A nanobody against ribosomal protein bS20 of Legionella pneumophila

The surface this binder covers is formed mainly by two helical stretches of the target, bS20, a protein of the small ribosomal subunit from Legionella pneumophila subsp. pneumophila. Lysines and arginines are plentiful there, interspersed with hydrophobic side chains. The binder is a 120-residue nanobody, numbered sequentially along its chain.

Target sequence: MANIKSAIKRARQNVKLRQHNASARSMYRTYIKNVLKAVESGDQEAARAAYTKAQPVIDKAANKGLIHKNKAARIKGRLVARLKAMAA

Starting binder: DVQLVESGGGLVQAGGSLGLSCAASGTIYSIGLMGWYRQAPGKQREMVATSNRDGKTQYADSAKGRFTISRDNAKNTVYLQMNSLKPEDTAVYYCNYFFLDDDDDVGAYWGQGTQVTVSS

Structure prediction before any mutation:
């Protein structure tokens, strides 16, 4: 029978891991949302600035396994294509 | 999954007006643009107008002053009012939904298109 201290330690570690992963996804998603919102505003300079900030966050998410690298490449390609379309 | 149904296309004489609508059904995401693109024969598809859920709009230069996009979030429907139509506006008009889904992927859905023909 595991003692209470061991069970408390495992529960505490599980909560911390879940909070870290949720925070990483929330940050990753926020940076992508900022690119989309800047695109929606029509301000091309703001959209390019938002993408410049988002690109390393997307790359880190792929490196950490939060998303597959093929998905990261697809997202970056679609965001860049949309930025180029703003000039039309 | 999202389905887009366009309506309102047709034949109209130059100088006339035409209204398009696009109703979206299925899963609607909080972050996204709905809008209209068009493709004339032998040309690339181009953006005409877009609107986000907050009502912010963007227009191509060819559409400014003549076309108005509007959005009804309760019906998940976007409209394009086209005035002072020219033969150069002849194209298949496509509704587009560009979005961030719940899996944090960026995607798009396209309607089947509606033909707009402007005769001299």
């Amino acid at each position: 029978m595991a003692n209470i201290k061991s069970a408390i330690k495992r529960a505490r570690q599980n909560v911390k891991l879940r909070q870290h992963n949720a925070s990483a996804r929330s940050m990753y998603r926020t940076y992508i949302k900022n690119v989309l919102k800047a695109v929606e505003s029509g301000d091309q300079e703001a959209a390019r600035a938002a993408y410049t900030k988002a690109q390393p966050v997307i790359d880190k998410a792929a490196n950490k396994g939060l998303i597959h690298k093929n998905k990261a490449a697809r997202i970056k390609g679609r965001l860049v294509a949309r930025l180029k379309a703003m000039a039309a | 999954d999202v389905q887009l149904v366009e309506s309102g296309g047709g034949l109209v004489q130059a100088g006339g007006s035409l209204g398009l609508s696009c109703a979206a059904s299925g899963t609607i995401y909080s972050i996204g643009l709905m809008g209209w693109y068009r493709q004339a024969p032998g040309k690339q598809r181009e953006m005409v107008a877009t609107s986000n859920r907050d009502g912010k709009t963007q227009y191509a230069d060819s559409a400014k002053g003549r076309f108005t996009i509007s959005r009804d979030n309760a019906k998940n429907t976007v409209y394009l009012q086209m005035n002072s139509l020219k033969p150069e506006d002849t194209a298949v008009y496509y509704c587009n939904y560009f979005f961030l889904d719940d899996d944090d992927d960026v995607g798009a859905y396209w309607g089947q298109g509606t033909q707009v023909t402007v005769s001299s």

All structures and changes in binding described here are computed, not measured. Each round mutates the incumbent, the best binder so far, and is judged against it. The first incumbent is the starting design, which the model cannot place on the target with confidence.

In round 1, p.Gly32Thr in CDR1 appears detrimental to predicted binding. Threonine adds a branched side chain where there was none, but neither version has a reliable placement, so contacts cannot explain the decline.

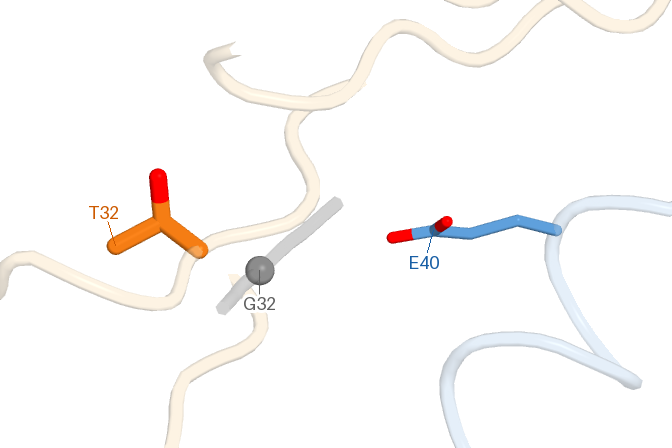
The p.Gly32Thr mutation near target Glu40, with the old side chain in gray, the new one in orange and the target in blue. Dashes in these pictures mark polar contacts in a single prediction; the text follows the consensus of the predictions, so the two can differ.

Round 2 makes p.Arg53His in CDR2, and predicted binding improves. The binder now settles on the target, although His53 itself makes no consistent contact. Removing a positive charge may ease the approach to such a basic protein. This variant becomes the incumbent.

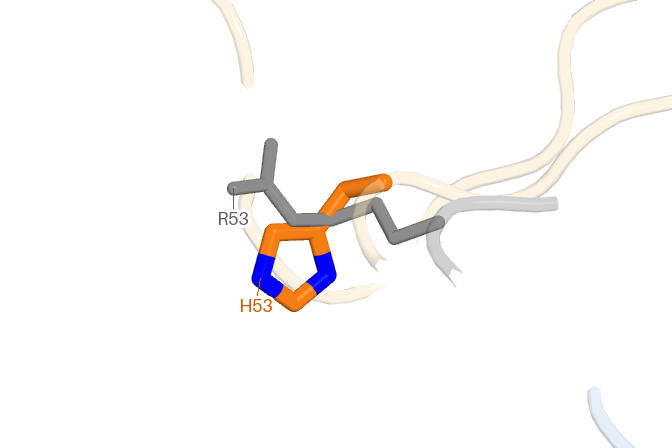
The p.Arg53His mutation, with no target residue near enough to draw.

In round 3, p.Asp101Leu and p.Gly107Lys in CDR3 leave the modelled binder much less sticky. Asp101 had a backbone hydrogen bond with target Arg29, and Gly107 grazed target Arg78; the variant has no dependable placement. Lysine beside that arginine could be repelled, but the two mutations cannot be separated.

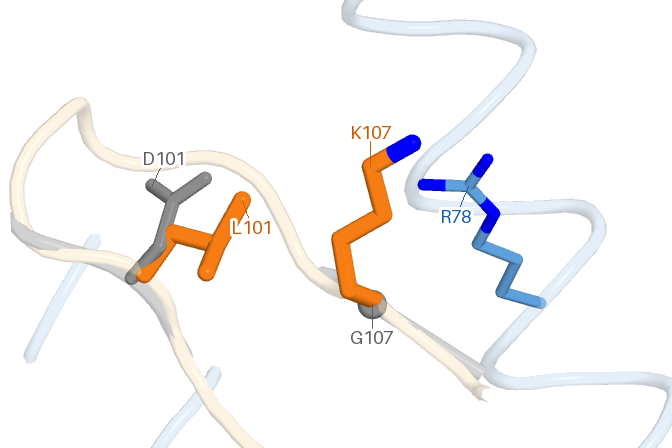
The p.Asp101Leu and p.Gly107Lys mutations, with target Arg78.

Round 4 pairs p.Phe98Glu with p.Asp102Pro in CDR3, which appears highly detrimental to predicted binding. In the incumbent, Phe98 rests against target Leu36, Arg78, Leu79 and Arg82, while Asp102 only brushes target Arg25 and Arg29. The variant cannot be docked confidently. A charge among the leucines and a proline constraining the loop are both plausible causes.

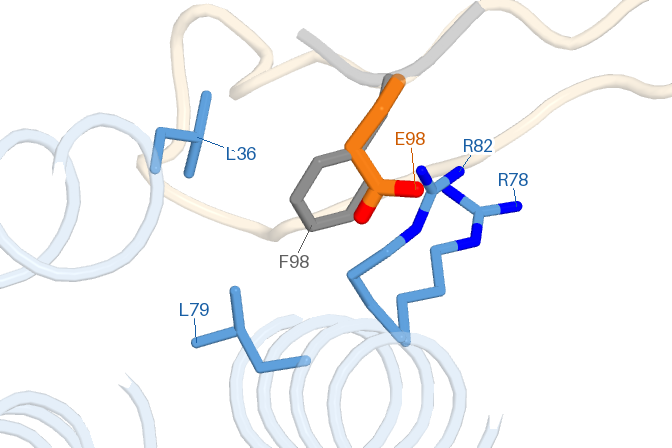
The p.Phe98Glu variant overlaid on the earlier pose, with target Leu36, Arg78, Leu79 and Arg82.

With p.Asp101Lys in round 5, predicted binding improves greatly. The backbone hydrogen bond to target Arg29 goes, and Lys101 finds no lasting partner. Elsewhere, binder Ile31 gains packing with target Lys37, binder Phe98 reaches target Val39, and binder Asp104 forms a salt bridge with target Lys71. Binder Asn52 loses its hydrogen bond to target Glu40, and binder Leu100 leaves target Arg29 and Ile32. The benefit therefore seems indirect, perhaps from a reseated CDR3. The new incumbent carries His53 and Lys101.

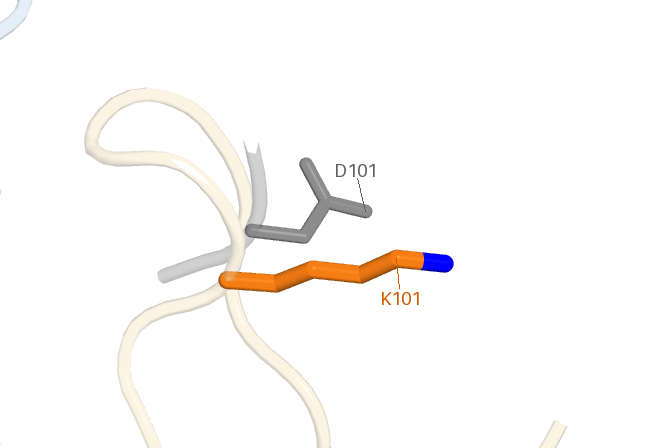
The p.Asp101Lys mutation, with no target residue within drawing distance.

In round 6, p.Gln58Asn in CDR2 and p.Phe98Arg make the modelled binder far less sticky. Gln58 had hydrogen-bonded to the backbone of target Glu40, and Phe98 had lain against target Leu36, Val39 and Arg82. No trustworthy placement remains. Arginine would bring positive charge to a hydrophobic patch edged by arginines, though the shorter side chain at 58 may also matter.

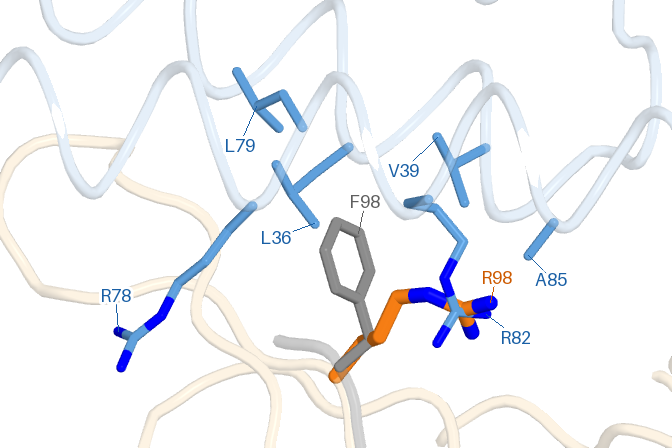
The p.Phe98Arg variant overlaid on the earlier pose, with target Leu36, Val39, Arg78, Leu79, Arg82 and Ala85.

Round 7 combines p.Gly32Leu and p.Asp104Glu, and the pair appears strongly detrimental to predicted binding. Leu32 packs against target Leu36 and Glu40, but the backbone hydrogen bond from Gly32 to that glutamate is gone. Glu104 keeps the aspartate's salt bridges to target Arg29 and Lys71. Binder His53 and Asp103 gain contacts, while binder Ile31 loses target Lys33, Leu36 and Lys37. Bulk at 32 may dislodge its neighbor, although neither mutation is tested alone.

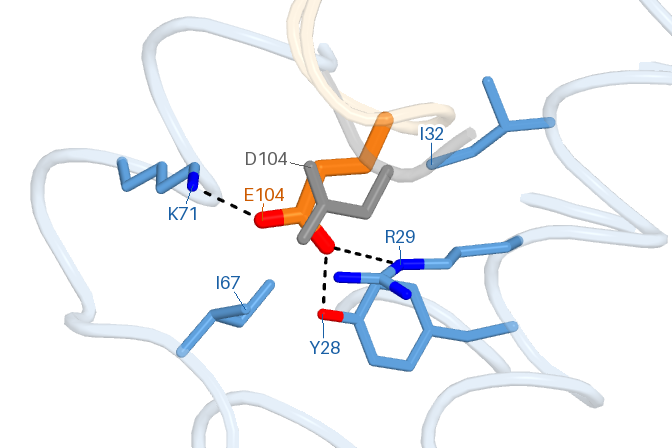
The p.Asp104Glu mutation among target Tyr28, Arg29, Ile32, Ile67 and Lys71.

After p.Asn52Ser in round 8, predicted binding remains comparable. Both small polar residues sit against target Glu40, so this CDR2 contact seems not to need the amide. The incumbent keeps Asn52.

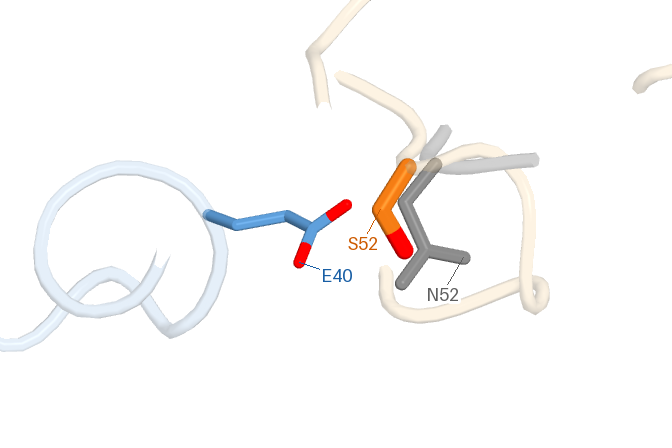
The p.Asn52Ser mutation beside target Glu40.

In round 9, p.Gln58His renders the modelled binder much less sticky. Glutamine's hydrogen bond to the backbone of target Glu40 gives way to one with the backbone of Ser41, and the ring packs against target Ser41 and Gly42. Meanwhile binder Ile31 loses target Lys37, binder Asp104 loses its backbone hydrogen bond with target Tyr28, and binder Ala108 leaves target Arg78. The local gain may come at the price of shifting the whole binder.

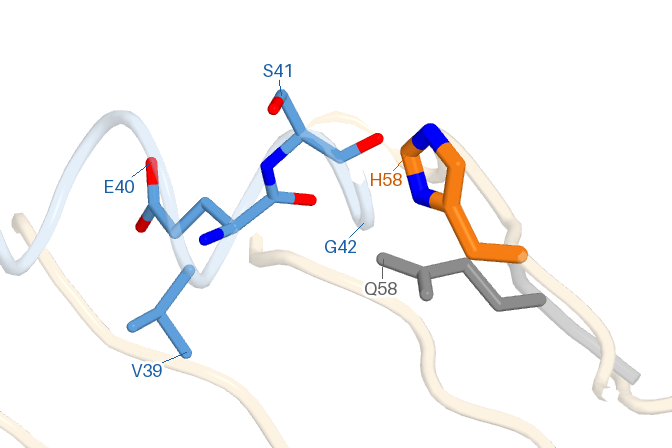
The p.Gln58His mutation with target Val39, Glu40, Ser41 and Gly42.

Round 10 tests p.Ile31His in CDR1, which appears very detrimental to predicted binding. Isoleucine lay against target Lys33, Leu36 and Lys37, whereas histidine holds no stable contact. Binder Gly32 also loses its hydrogen bond to target Glu40, and binder Leu33 loses target Val39. Lysines have long hydrocarbon stems, which probably suit an aliphatic partner better than a polar ring.

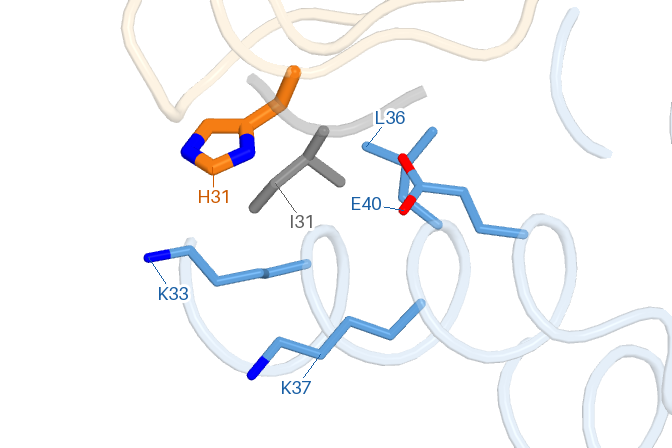
The p.Ile31His mutation with target Lys33, Leu36, Lys37 and Glu40.

With p.Phe98Tyr in round 11, predicted binding deteriorates sharply. One added hydroxyl turns a ring seated on target Leu36, Val39 and Arg82 into a binder with no convincing placement. The site may lack room or a polar partner for that group, which fits the losses in the earlier pairs containing Glu98 and Arg98.

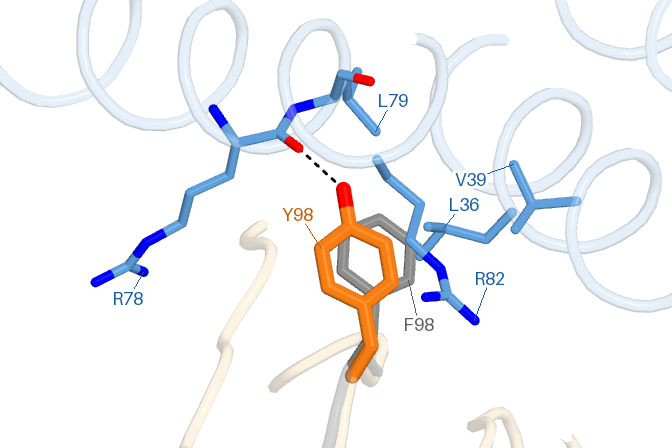
The p.Phe98Tyr mutation with target Leu36, Val39, Arg78, Leu79 and Arg82.

In round 12, p.Asp102Gly and p.Ala108Asp in CDR3 make the modelled binder stickier. Position 102 has no regular contact before or after. Asp108 keeps alanine's packing with target Arg78 and adds a salt bridge to target Arg82. Binder Asp103 gains a salt bridge to target Arg29, and binder His53 hydrogen-bonds to target Glu40, though binder Asp54 comes close to that like-charged residue. Charge pairing is a plausible explanation, but glycine's flexibility may contribute. Both mutations join the incumbent.

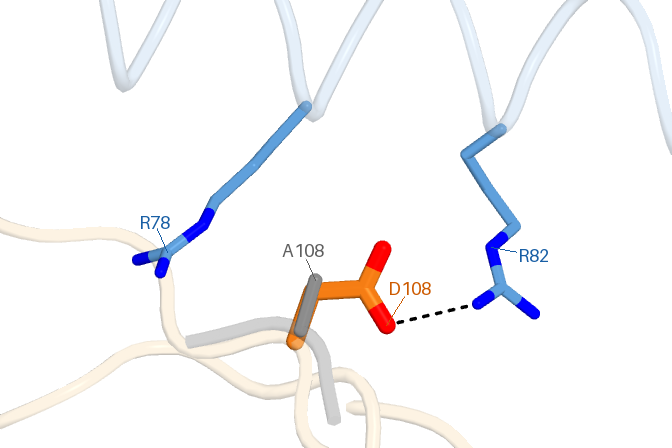
The p.Ala108Asp mutation with target Arg78 and Arg82.

Round 13 introduces p.Asn96Trp and p.Gly107Ala in CDR3, which together appear severely detrimental to predicted binding. Tryptophan replaces asparagine's hydrogen bond to target Arg82 with packing, while position 107 still only skims target Arg78. Despite some new contacts elsewhere, binder His53 loses its bond to target Glu40 and binder Phe98 loses target Val39. This pair alone cannot tell us which mutation is responsible.

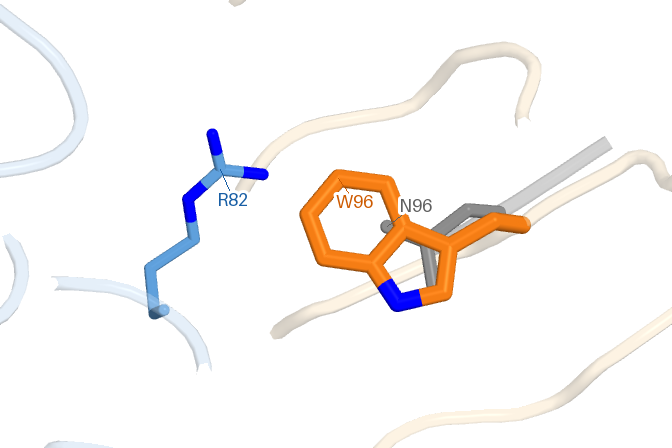
The p.Asn96Trp mutation beside target Arg82.

In round 14, p.Asn96Trp is made by itself, and predicted binding deteriorates greatly. Packing again replaces the hydrogen bond to target Arg82, while binder Ile31 loses target Lys37 and binder His53 loses its bond to target Glu40. Tryptophan is thus enough for a large loss without Ala107, whether through bulk or the missing polar contact.

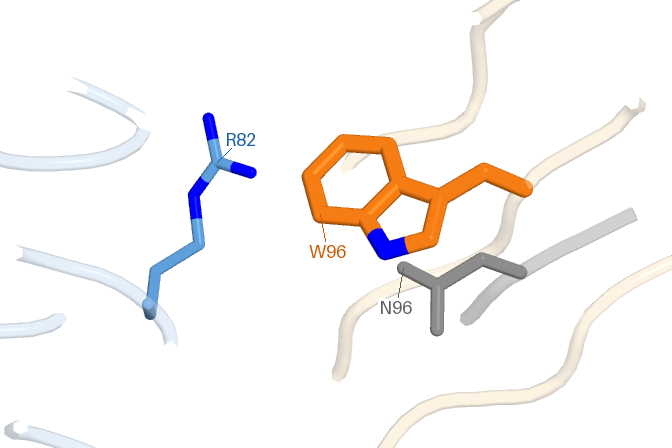
The p.Asn96Trp mutation on its own, with target Arg82.

In round 15, p.Leu33Tyr in CDR1 leaves the modelled binder far less sticky. Leucine packed against target Val39 and Glu40; tyrosine instead hydrogen-bonds to target Arg82. The new bond apparently cannot make up for the close nonpolar fit it displaces.

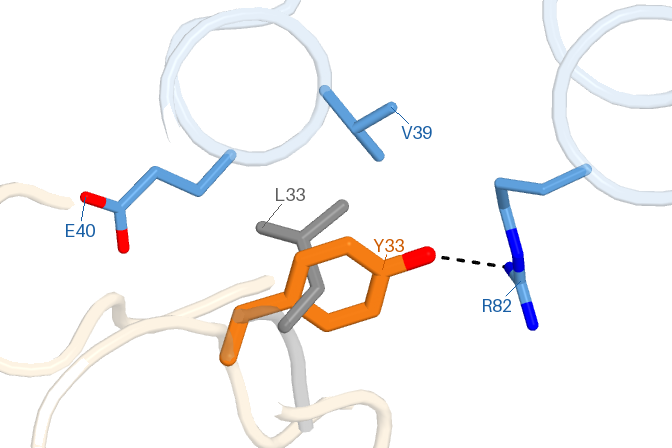
The p.Leu33Tyr mutation with target Val39, Glu40 and Arg82.

Round 16 makes p.Thr57Leu in CDR2, which appears inconsequential for predicted binding. Neither residue engages the target consistently, so the extra hydrophobic surface probably has nothing to cover. The incumbent keeps Thr57.

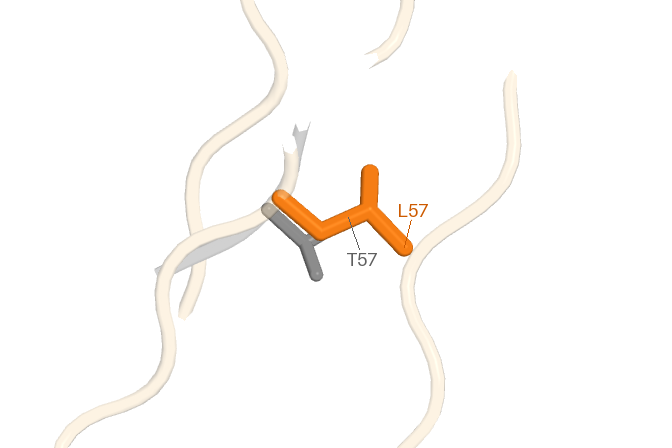
The p.Thr57Leu mutation, with no target residue close enough to show.

After p.Gln58Thr and p.Asn96Trp in round 17, predicted binding deteriorates markedly. Position 58 only grazes target Glu40, Ser41 and Gly42 in either form. Trp96 again gives up the hydrogen bond to target Arg82, with the same losses at binder Ile31 and His53 as in round 14. Tryptophan could account for the result, so we learn little about threonine.

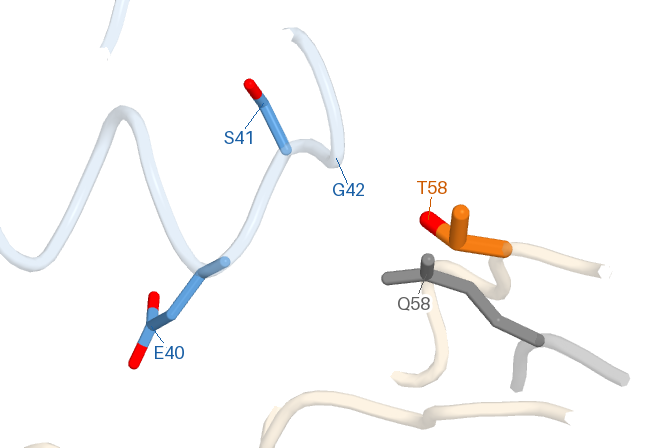
The p.Gln58Thr mutation with target Glu40, Ser41 and Gly42.

In round 18, p.Gly102Ser and p.Asp104Gly render the modelled binder much less sticky. Ser102 gains a backbone hydrogen bond with target Arg29. Asp104 had packed and hydrogen-bonded with target Tyr28 and formed a salt bridge with target Lys71, whereas glycine makes only glancing contact. Binder Asp103 also loses packing with target Arg29, and binder His53 its bond to target Glu40. Losing the acidic anchor is the likelier cause, though it is not isolated.

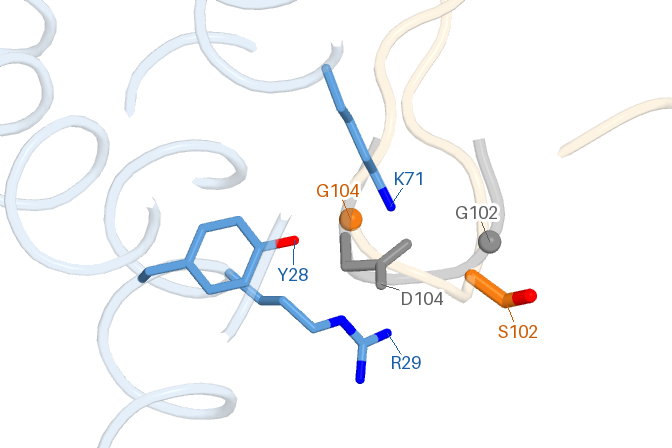
The p.Asp104Gly and p.Gly102Ser mutations with target Tyr28, Arg29 and Lys71.

Round 19 tests p.Asn96Leu, which appears highly detrimental to predicted binding. Leucine packs against target Arg82 but cannot hydrogen-bond through its side chain. New contacts form elsewhere, yet binder Ile31, Leu33 and His53 lose interactions with target Lys37, Val39 and Glu40, respectively. Since leucine is much smaller than tryptophan, the shared loss suggests that asparagine's polar contact matters, beyond any question of size.

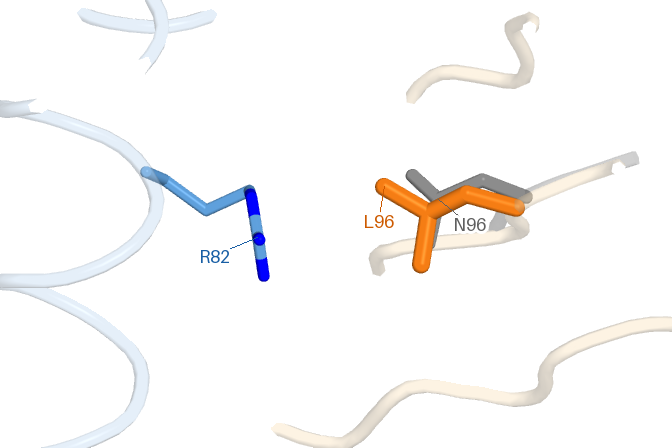
The p.Asn96Leu mutation beside target Arg82.

The best design overall is the incumbent from round 12, carrying p.Arg53His, p.Asp101Lys, p.Asp102Gly and p.Ala108Asp. It is predicted to bind far better than the start, and its interface is modelled with confidence.

Final binder: DVQLVESGGGLVQAGGSLGLSCAASGTIYSIGLMGWYRQAPGKQREMVATSNHDGKTQYADSAKGRFTISRDNAKNTVYLQMNSLKPEDTAVYYCNYFFLKGDDDVGDYWGQGTQVTVSS

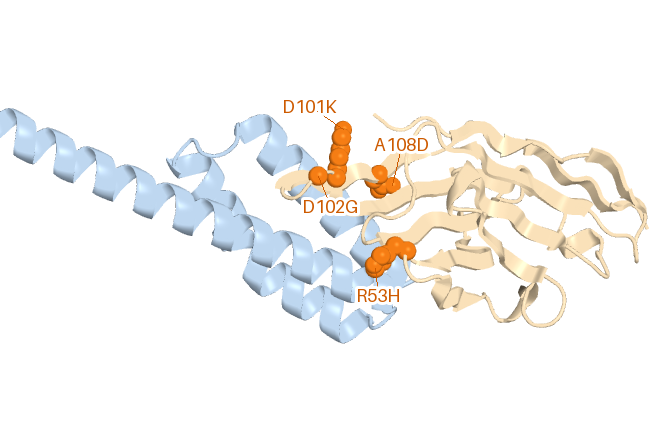
The final complex, with the target in pale blue, the binder in pale orange and the side chains that differ from the start as orange spheres.

For this target, the predictions favor a closely fitted nonpolar center. Binder Phe98 covers target Leu36 and Val39 beside Arg82, binder Ile31 lies against target Lys33, Leu36 and Lys37, and binder Leu33 meets target Val39 and Glu40. Binder Val106, never varied, adds packing with target Arg78 and Leu79. Glycine at binder position 32, whose backbone bonds to target Glu40, fares better than either variant with a larger residue there.

Around that center, the predictions favor polar and acidic partners for the target's basic residues. Binder Asn96 and framework Tyr37 hydrogen-bond to target Arg82, and binder Asp103, Asp104, Asp105 and Asp108 pair with target Arg29, Lys71, Arg74 and Arg82, respectively. In CDR2, they favor His53 over arginine and Gln58 over histidine, while tolerating Ser52 and Leu57. Acidity is not preferred everywhere, since lysine does much better than aspartate at binder position 101 without a steady contact of its own. The changes to avoid, on these predictions, are polar or charged groups at binder positions 31 and 98, tyrosine at 33, hydrophobic replacements at 96 and, less certainly, removal of the acid at 104.